# A nanobody against a bacterial DUF1980 domain-containing protein

Target sequence, possibly one domain of the protein: MIEIPREDYGIWYIDMQEHPERYKGKVVEFVAKVMKPKAFPSKVFYPGRMAMTCCADDTSFLGYVCRSAYAPKLNAGDWVKIRAKVRYANLSVYGGEGPVLEAENIEPAEPIEELVYFN

Starting nanobody: QVQLVESGGGLVQPGRSLRLSCAASGYKRFIAYAAWYRQAPGKQRELVASIIGFSLTKYADSVKGRFTISRDNGKNTVYLQMNSLKPEDTAVYYCNVGRDTYWGQGTQVTVSS

This is the structural model for those sequences.
Amino acid sequence: MIEIPREDYGIWYIDMQEHPERYKGKVVEFVAKVMKPKAFPSKVFYPGRMAMTCCADDTSFLGYVCRSAYAPKLNAGDWVKIRAKVRYANLSVYGGEGPVLEAENIEPAEPIEELVYFN
Amino acid sequence: QVQLVESGGGLVQPGRSLRLSCAASGYKRFIAYAAWYRQAPGKQRELVASIIGFSLTKYADSVKGRFTISRDNGKNTVYLQMNSLKPEDTAVYYCNVGRDTYWGQGTQVTVSS
Repeated sequence: MIEIPREDYGIWYIDMQEHPERYKGKVVEFVAKVMKPKAFPSKVFYPGRMAMTCCADDTSFLGYVCRSAYAPKLNAGDWVKIRAKVRYANLSVYGGEGPVLEAENIEPAEPIEELVYFN
Repeated sequence: QVQLVESGGGLVQPGRSLRLSCAASGYKRFIAYAAWYRQAPGKQRELVASIIGFSLTKYADSVKGRFTISRDNGKNTVYLQMNSLKPEDTAVYYCNVGRDTYWGQGTQVTVSS
């Protein structure tokens, strides 16, 4: 199991796509904010974190698709700790291959106030 | 096998525009990090612009407001729109995908009267 510290979320986000060999078939554990785009199936949600750079006014939500039978009971804006098995699939939301997180456990977590920062 | 192919460089007059493209053939995953770097003769390679995820961008101060990094949703192609070009923008421009993994061979941009 690969535990993702809150300060490493941004590096981990990039590493998942840069080095899929490190994650494919492994279990990751991380804290994230729930988003639930209306176009997603009921058992799919979009956990992530808001991020910014030092020189931009804009922020962006950085997340990956997550599947769970528990997803219908989650509300947008919830903060959760997720333990999930990583696999990769071609999804239209990605426009290509990307991570699909298969949740093994979801539990409430304390909000993370700071944004993910890329210097 | 992944190959980055830059295109769109050339010789242009000051004040004109160019659009660089970087096609990541053989890269099947969506691009979580992409960047444009440039290198002028006798200088070190410098970051021009980067994009993280689909929309989180960063620019060098010398190009801010003139250059725009972008990508097509659903394509593995990254762009650099270069407006109001100046002689100081003359350099070889390199596409980078992944923070340390894939580099293009570069495309020359020359801004001269």

The target site spans helical residues Y13, I14, Q17, E18, P20 and Y94, strand residues including A51–T53, S60, L62, E97 and F118, and nearby loops. Numbering is sequential along each chain and follows no antibody scheme. Mutations are always in the binder. All structures and outcomes here are a prediction model's reading of the interface, not laboratory measurements.

## Side chains across the three CDRs

The first variant carries L56V and T101S. Predicted binding is much weaker than for the starting design, which remains the running best. Binder L56 in CDR2 lies against target A51, M52, T53, S60 and F118, while binder T101 in CDR3 hydrogen-bonds to target E18. Both replacements are shorter by a carbon and may fill the interface less well, but the variant has no reliable pose to show which matters.

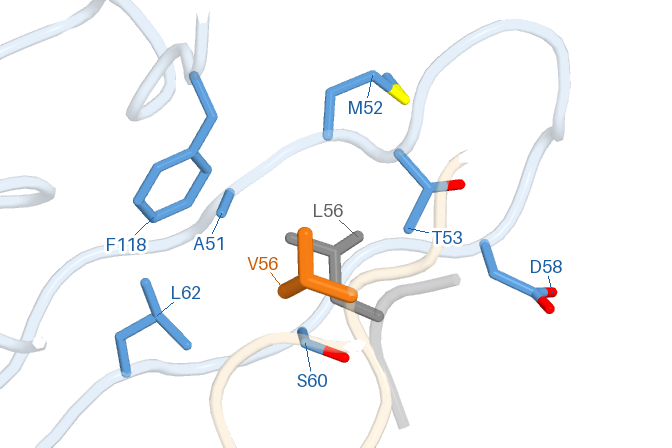
L56V near target A51, M52, T53, S60 and F118, with the old side chain in gray, the new one in orange and target residues in blue. In every panel, a dashed line is a polar contact in that particular model; the text counts only contacts that most of the models share.

With F30I and G98Y, computed binding goes down sharply. Binder F30 in CDR1 rests against target Q17, Y64, Y94 and G98, and its backbone hydrogen-bonds to target Q17 and E97. Isoleucine lacks that flat ring, and tyrosine adds bulk where binder G98 only grazes target E18. Either could explain why the complex becomes uncertain.

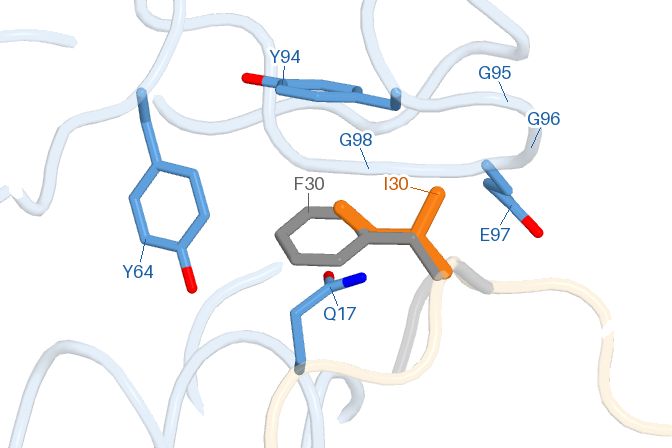
F30I overlaid on the earlier pose, near target Q17, Y64, Y94 and E97.

The combination G53R, K58M and R99N is strongly disfavored by the calculation. Binder G53 lightly brushes target Y13 and L62, so arginine may not fit. Methionine has no amine to take over binder K58's hydrogen bond to the target N119 backbone, and asparagine shortens binder R99, which lies on target I14. No dependable placement emerges to separate these effects.

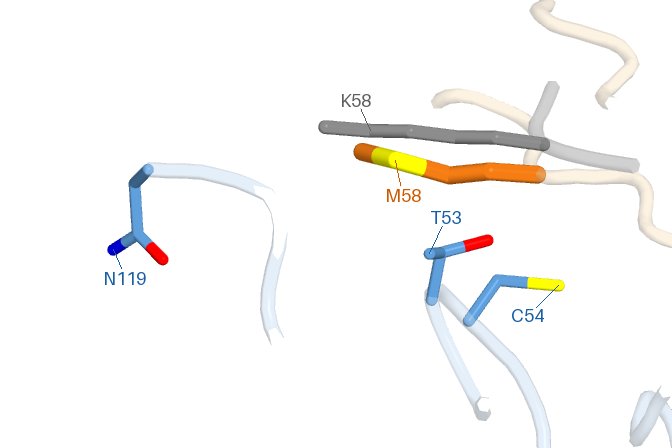
K58M near target T53, C54 and N119.

Together, I52V, F54N and V97L are predicted to impair binding. Binder I52 contacts target I14 and F118, whereas valine keeps F118 and exchanges I14 for L62. Binder N54 gives up the phenylalanine's contact with target Y94, and binder L97 loses the valine's faint touch on target E18. Binder Y27's hydrogen bond to the target Q17 backbone also disappears. Reduced nonpolar packing is a plausible cause.

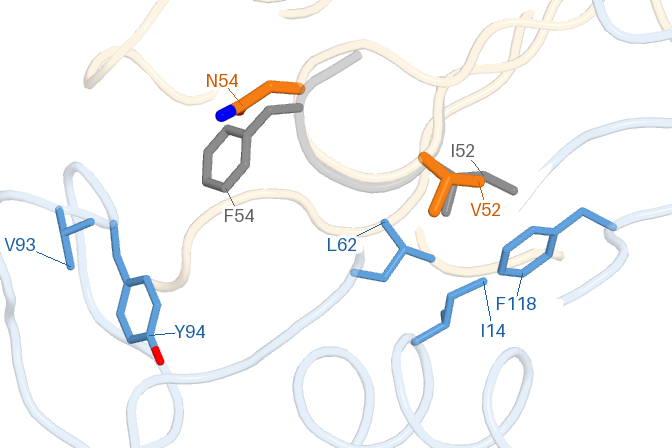
I52V and F54N near target I14, L62, Y94 and F118.

## CDR3 and its neighboring loops

G98P alone is expected to reduce affinity greatly. The binder's glycine sits at the fringe of target E18, and with proline the model cannot settle on a complex. Proline restricts backbone angles and removes an amide hydrogen, so it may distort this short CDR3.

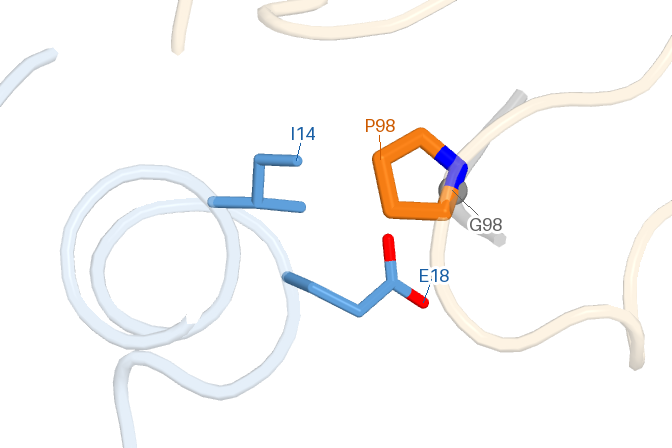
G98P overlaid on the earlier pose, near target I14 and E18.

For Y27T, V97K and G98R, predicted binding is far weaker. Threonine probably cannot reach the target Q17 backbone as binder Y27 does. Positive charges at binder 97 and 98 might seem to suit nearby target E18, but the original residues hardly meet it, and long side chains may lack room. The pose is too uncertain to tell.

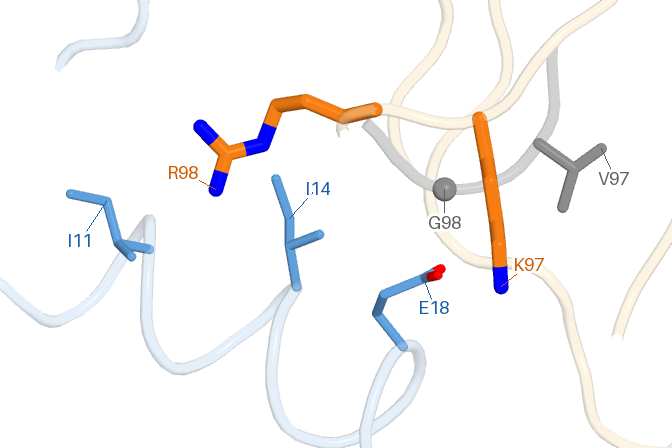
G98R and V97K overlaid on the earlier pose, near target I11, I14 and E18.

Computed binding falls steeply with G53T, L56R and T101I, and no trustworthy complex results. Arginine brings charge to the largely nonpolar patch under binder L56, threonine adds bulk near target Y13 and L62, and isoleucine lacks the hydroxyl that binder T101 offers target E18. Any of these could contribute.

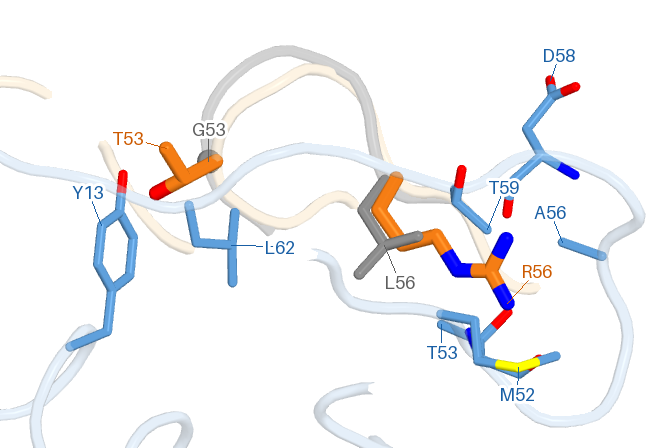
L56R and G53T overlaid on the earlier pose, near target Y13, M52, T53 and L62.

## Packing around target Q17 and the strands

A32Y with L56T is predicted to impair binding severely. Binder A32 in CDR1 sits against target Q17, where a rigid ring may be hard to accommodate. Threonine at binder 56 is shorter and more polar than leucine, probably a poor match for target M52 and F118. Without a firm pose, the blame cannot be divided.

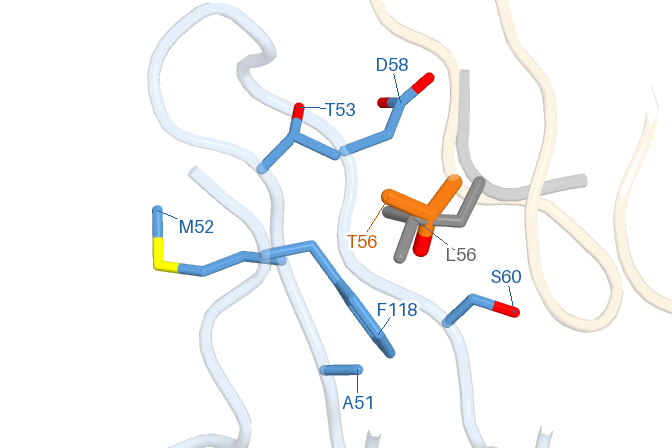
L56T overlaid on the earlier pose, near target A51, M52, T53 and F118.

The calculation heavily disfavors Y27K, R99H and T101R. These replace the binder residues that hydrogen-bond to the target Q17 backbone, lie on target I14 and hydrogen-bond to target E18, respectively. The added lysine and arginine yield no convincing arrangement despite the acidic E18, and the result says little about any one mutation.

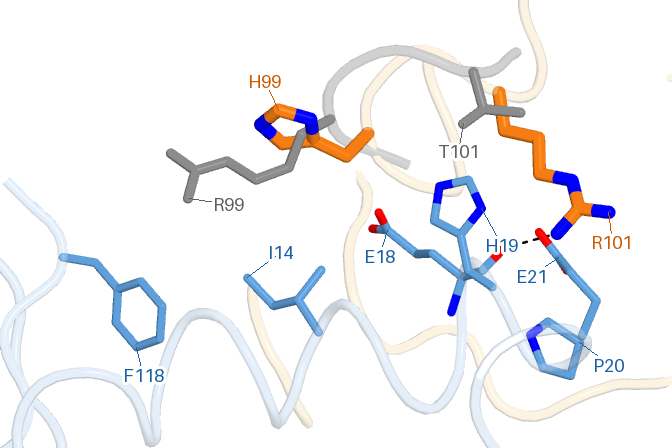
T101R and R99H near target I14, E18, H19 and P20.

With F30L alone, predicted binding is much weaker. Leucine is hydrophobic, yet the model no longer places the nanobody with confidence. As isoleucine also appeared in a poorly scoring variant, binder F30 probably needs its aromatic shape to fit among target Q17, Y94 and G98 and to position its backbone hydrogen bonds.

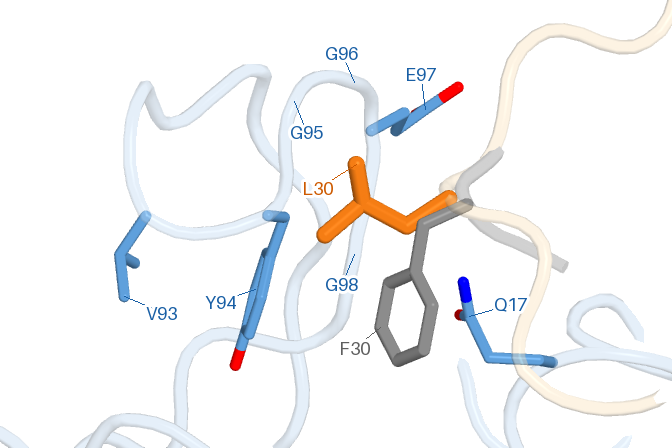
F30L overlaid on the earlier pose, near target Q17, Y94, E97 and G98.

## CDR2 along the target strands

Y27L, S55N and K58N together are expected to enhance affinity, and this variant becomes the running best. Binder L27 gives up the tyrosine's hydrogen bond and has no stable target contact. Binder N55 keeps the serine's hydrogen bond to target S60, while binder N58 stays against target T53 but loses the lysine's bond to target N119. These contacts do not explain the gain, though they suggest neither lost bond is essential.

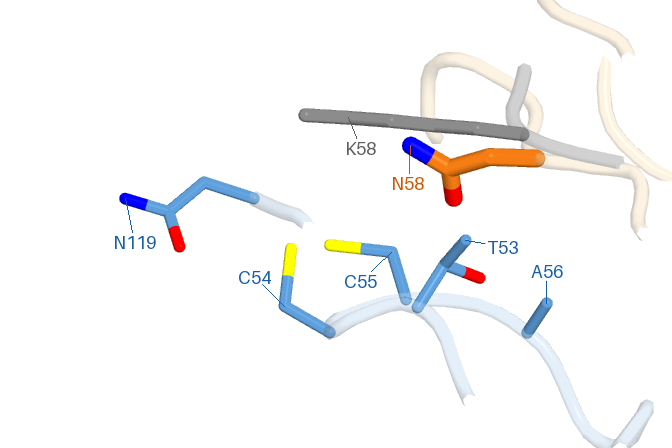
K58N near target T53, C54, C55 and N119.

On this new background, A32G, L56Y and R99L send computed binding far down. Glycine removes binder A32's methyl from target Q17, and leucine replaces binder R99, now against both target I14 and E18. Tyrosine may be too large for the site of binder L56, which now also touches target D58 and T59. The unresolved pose leaves the cause open.

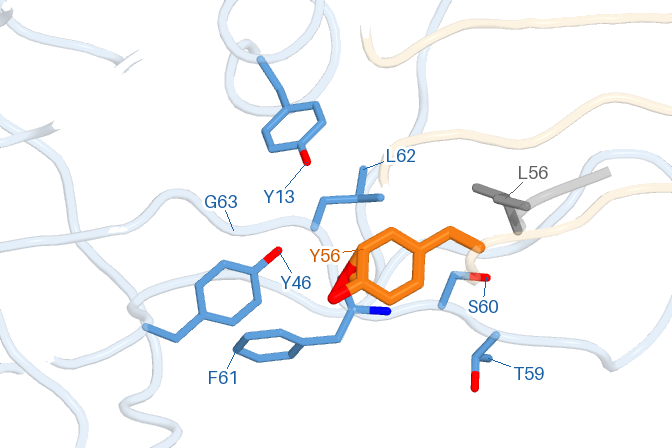
L56Y near target Y13, T59, S60 and L62.

A variant with I52L, L56D and T57S is strongly disfavored by the calculation and has no credible pose. Leucine alters the branching of binder I52 against target I14 and F118, and serine trims binder T57, which hydrogen-bonds to target T53 and D58. Aspartate at binder 56 is a likely liability, since it would bury a charge close to the acidic target D58.

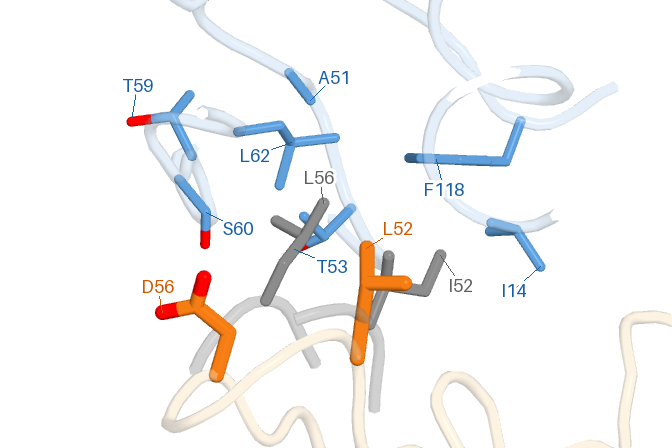
L56D and I52L near target I14, A51, T53, S60 and F118.

## CDR1 and CDR3 at the target helix

A32L is predicted to improve binding and is carried into the running best. Alanine touches only target Q17, whereas leucine also reaches Y13 and I14. It probably fills space along the helix with a more adaptable shape than the tyrosine tried earlier. Elsewhere, binder N55 gains a hydrogen bond to the target T59 backbone and binder L56 reaches target L62. Binder R29, F30 and Y33 lose packing against target E97, Y64 and I14, respectively.

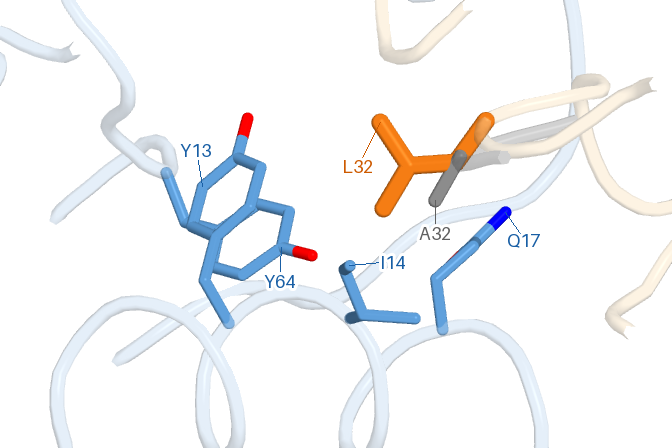
A32L near target Y13, I14, Q17 and Y64.

With G98A and R99H, predicted binding is stronger, and both join the running best. Binder A98 packs against target E18, which glycine only skimmed. Binder H99 retains the arginine's contacts with target I14 and E18 and adds backbone and side-chain hydrogen bonds to E18. Binder R29 trades packing on target Q17 for a hydrogen bond to the E18 backbone. A closer fit around that glutamate may explain the gain, though neither mutation is isolated. R99H's earlier poor showing may therefore reflect its companions or its background.

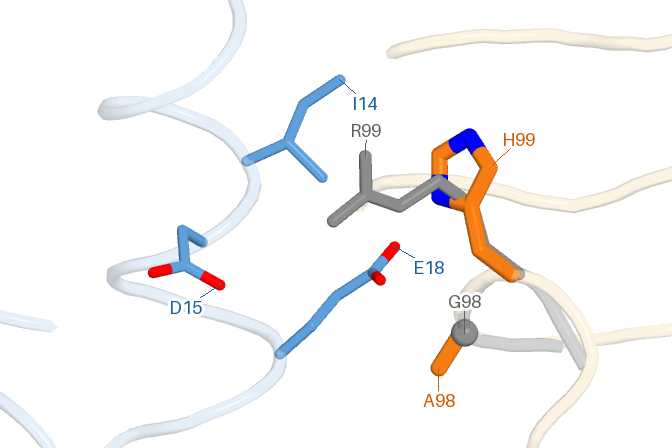
R99H and G98A near target I14, D15 and E18.

R29E with Y59F is expected to reduce affinity sharply, so the running best stands. Binder R29 hydrogen-bonds to the backbone of target Q17 and E18 and leans on target P20. Glutamate cannot donate side-chain hydrogen bonds and brings negative charge toward target E18 and E97. Binder Y59 has no lasting target contact, making R29E the likelier reason the pose becomes unreliable.

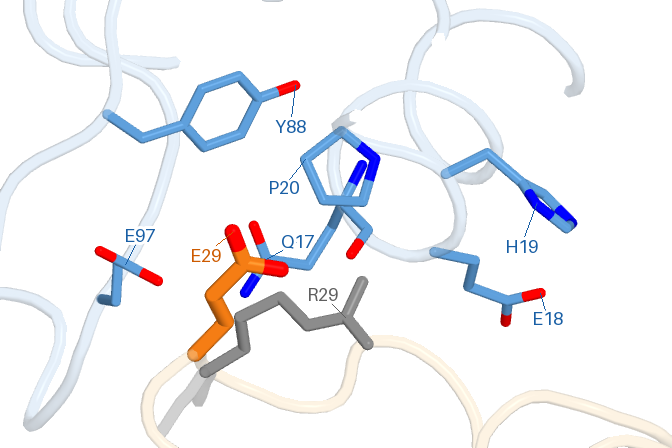
R29E overlaid on the earlier pose, near target Q17, E18, P20 and E97.

## The interface as a whole

The overall best design carries Y27L, A32L, S55N, K58N, G98A and R99H. Its predicted binding is much stronger than that of the start, and its modelled interface is confident.

Final nanobody: QVQLVESGGGLVQPGRSLRLSCAASGLKRFILYAAWYRQAPGKQRELVASIIGFNLTNYADSVKGRFTISRDNGKNTVYLQMNSLKPEDTAVYYCNVAHDTYWGQGTQVTVSS

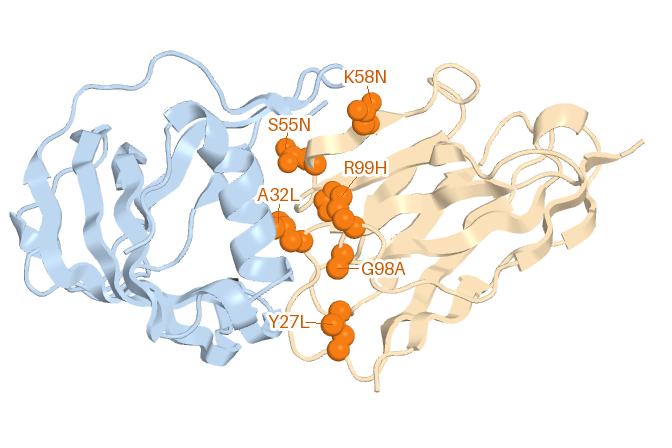
The final complex, with the target in pale blue, the binder in pale orange and side chains that differ from the start as orange spheres.

In CDR1, the predictions favor an aromatic F30 against target Q17 and Y94, and a medium-sized hydrophobic L32 against target Y13, I14 and Q17. These two positions have support from single mutations. Binder R29 supplies hydrogen bonds to the helix backbone, and the backbones of binder K28 and F30 pair with target E97.

In CDR2, they favor nonpolar I52 on target F118 and L56 against target A51, M52, L62 and F118. Every variant replacing L56 fares far worse in the calculation, although each carries other mutations. Polar binder N55 and N58 hydrogen-bond to the backbone of target T59 and N119 in the final model, and the backbone of binder T57 bonds to target T53.

In CDR3, they favor a small A98 and a hydrogen-bonding H99 at target E18. The clearest things to avoid are leucine at binder 30 and proline at binder 98. Evidence from combined mutations also argues against acid at binder 29, bulk at binder 53 or 98, and shorter, charged or aromatic replacements for binder L56.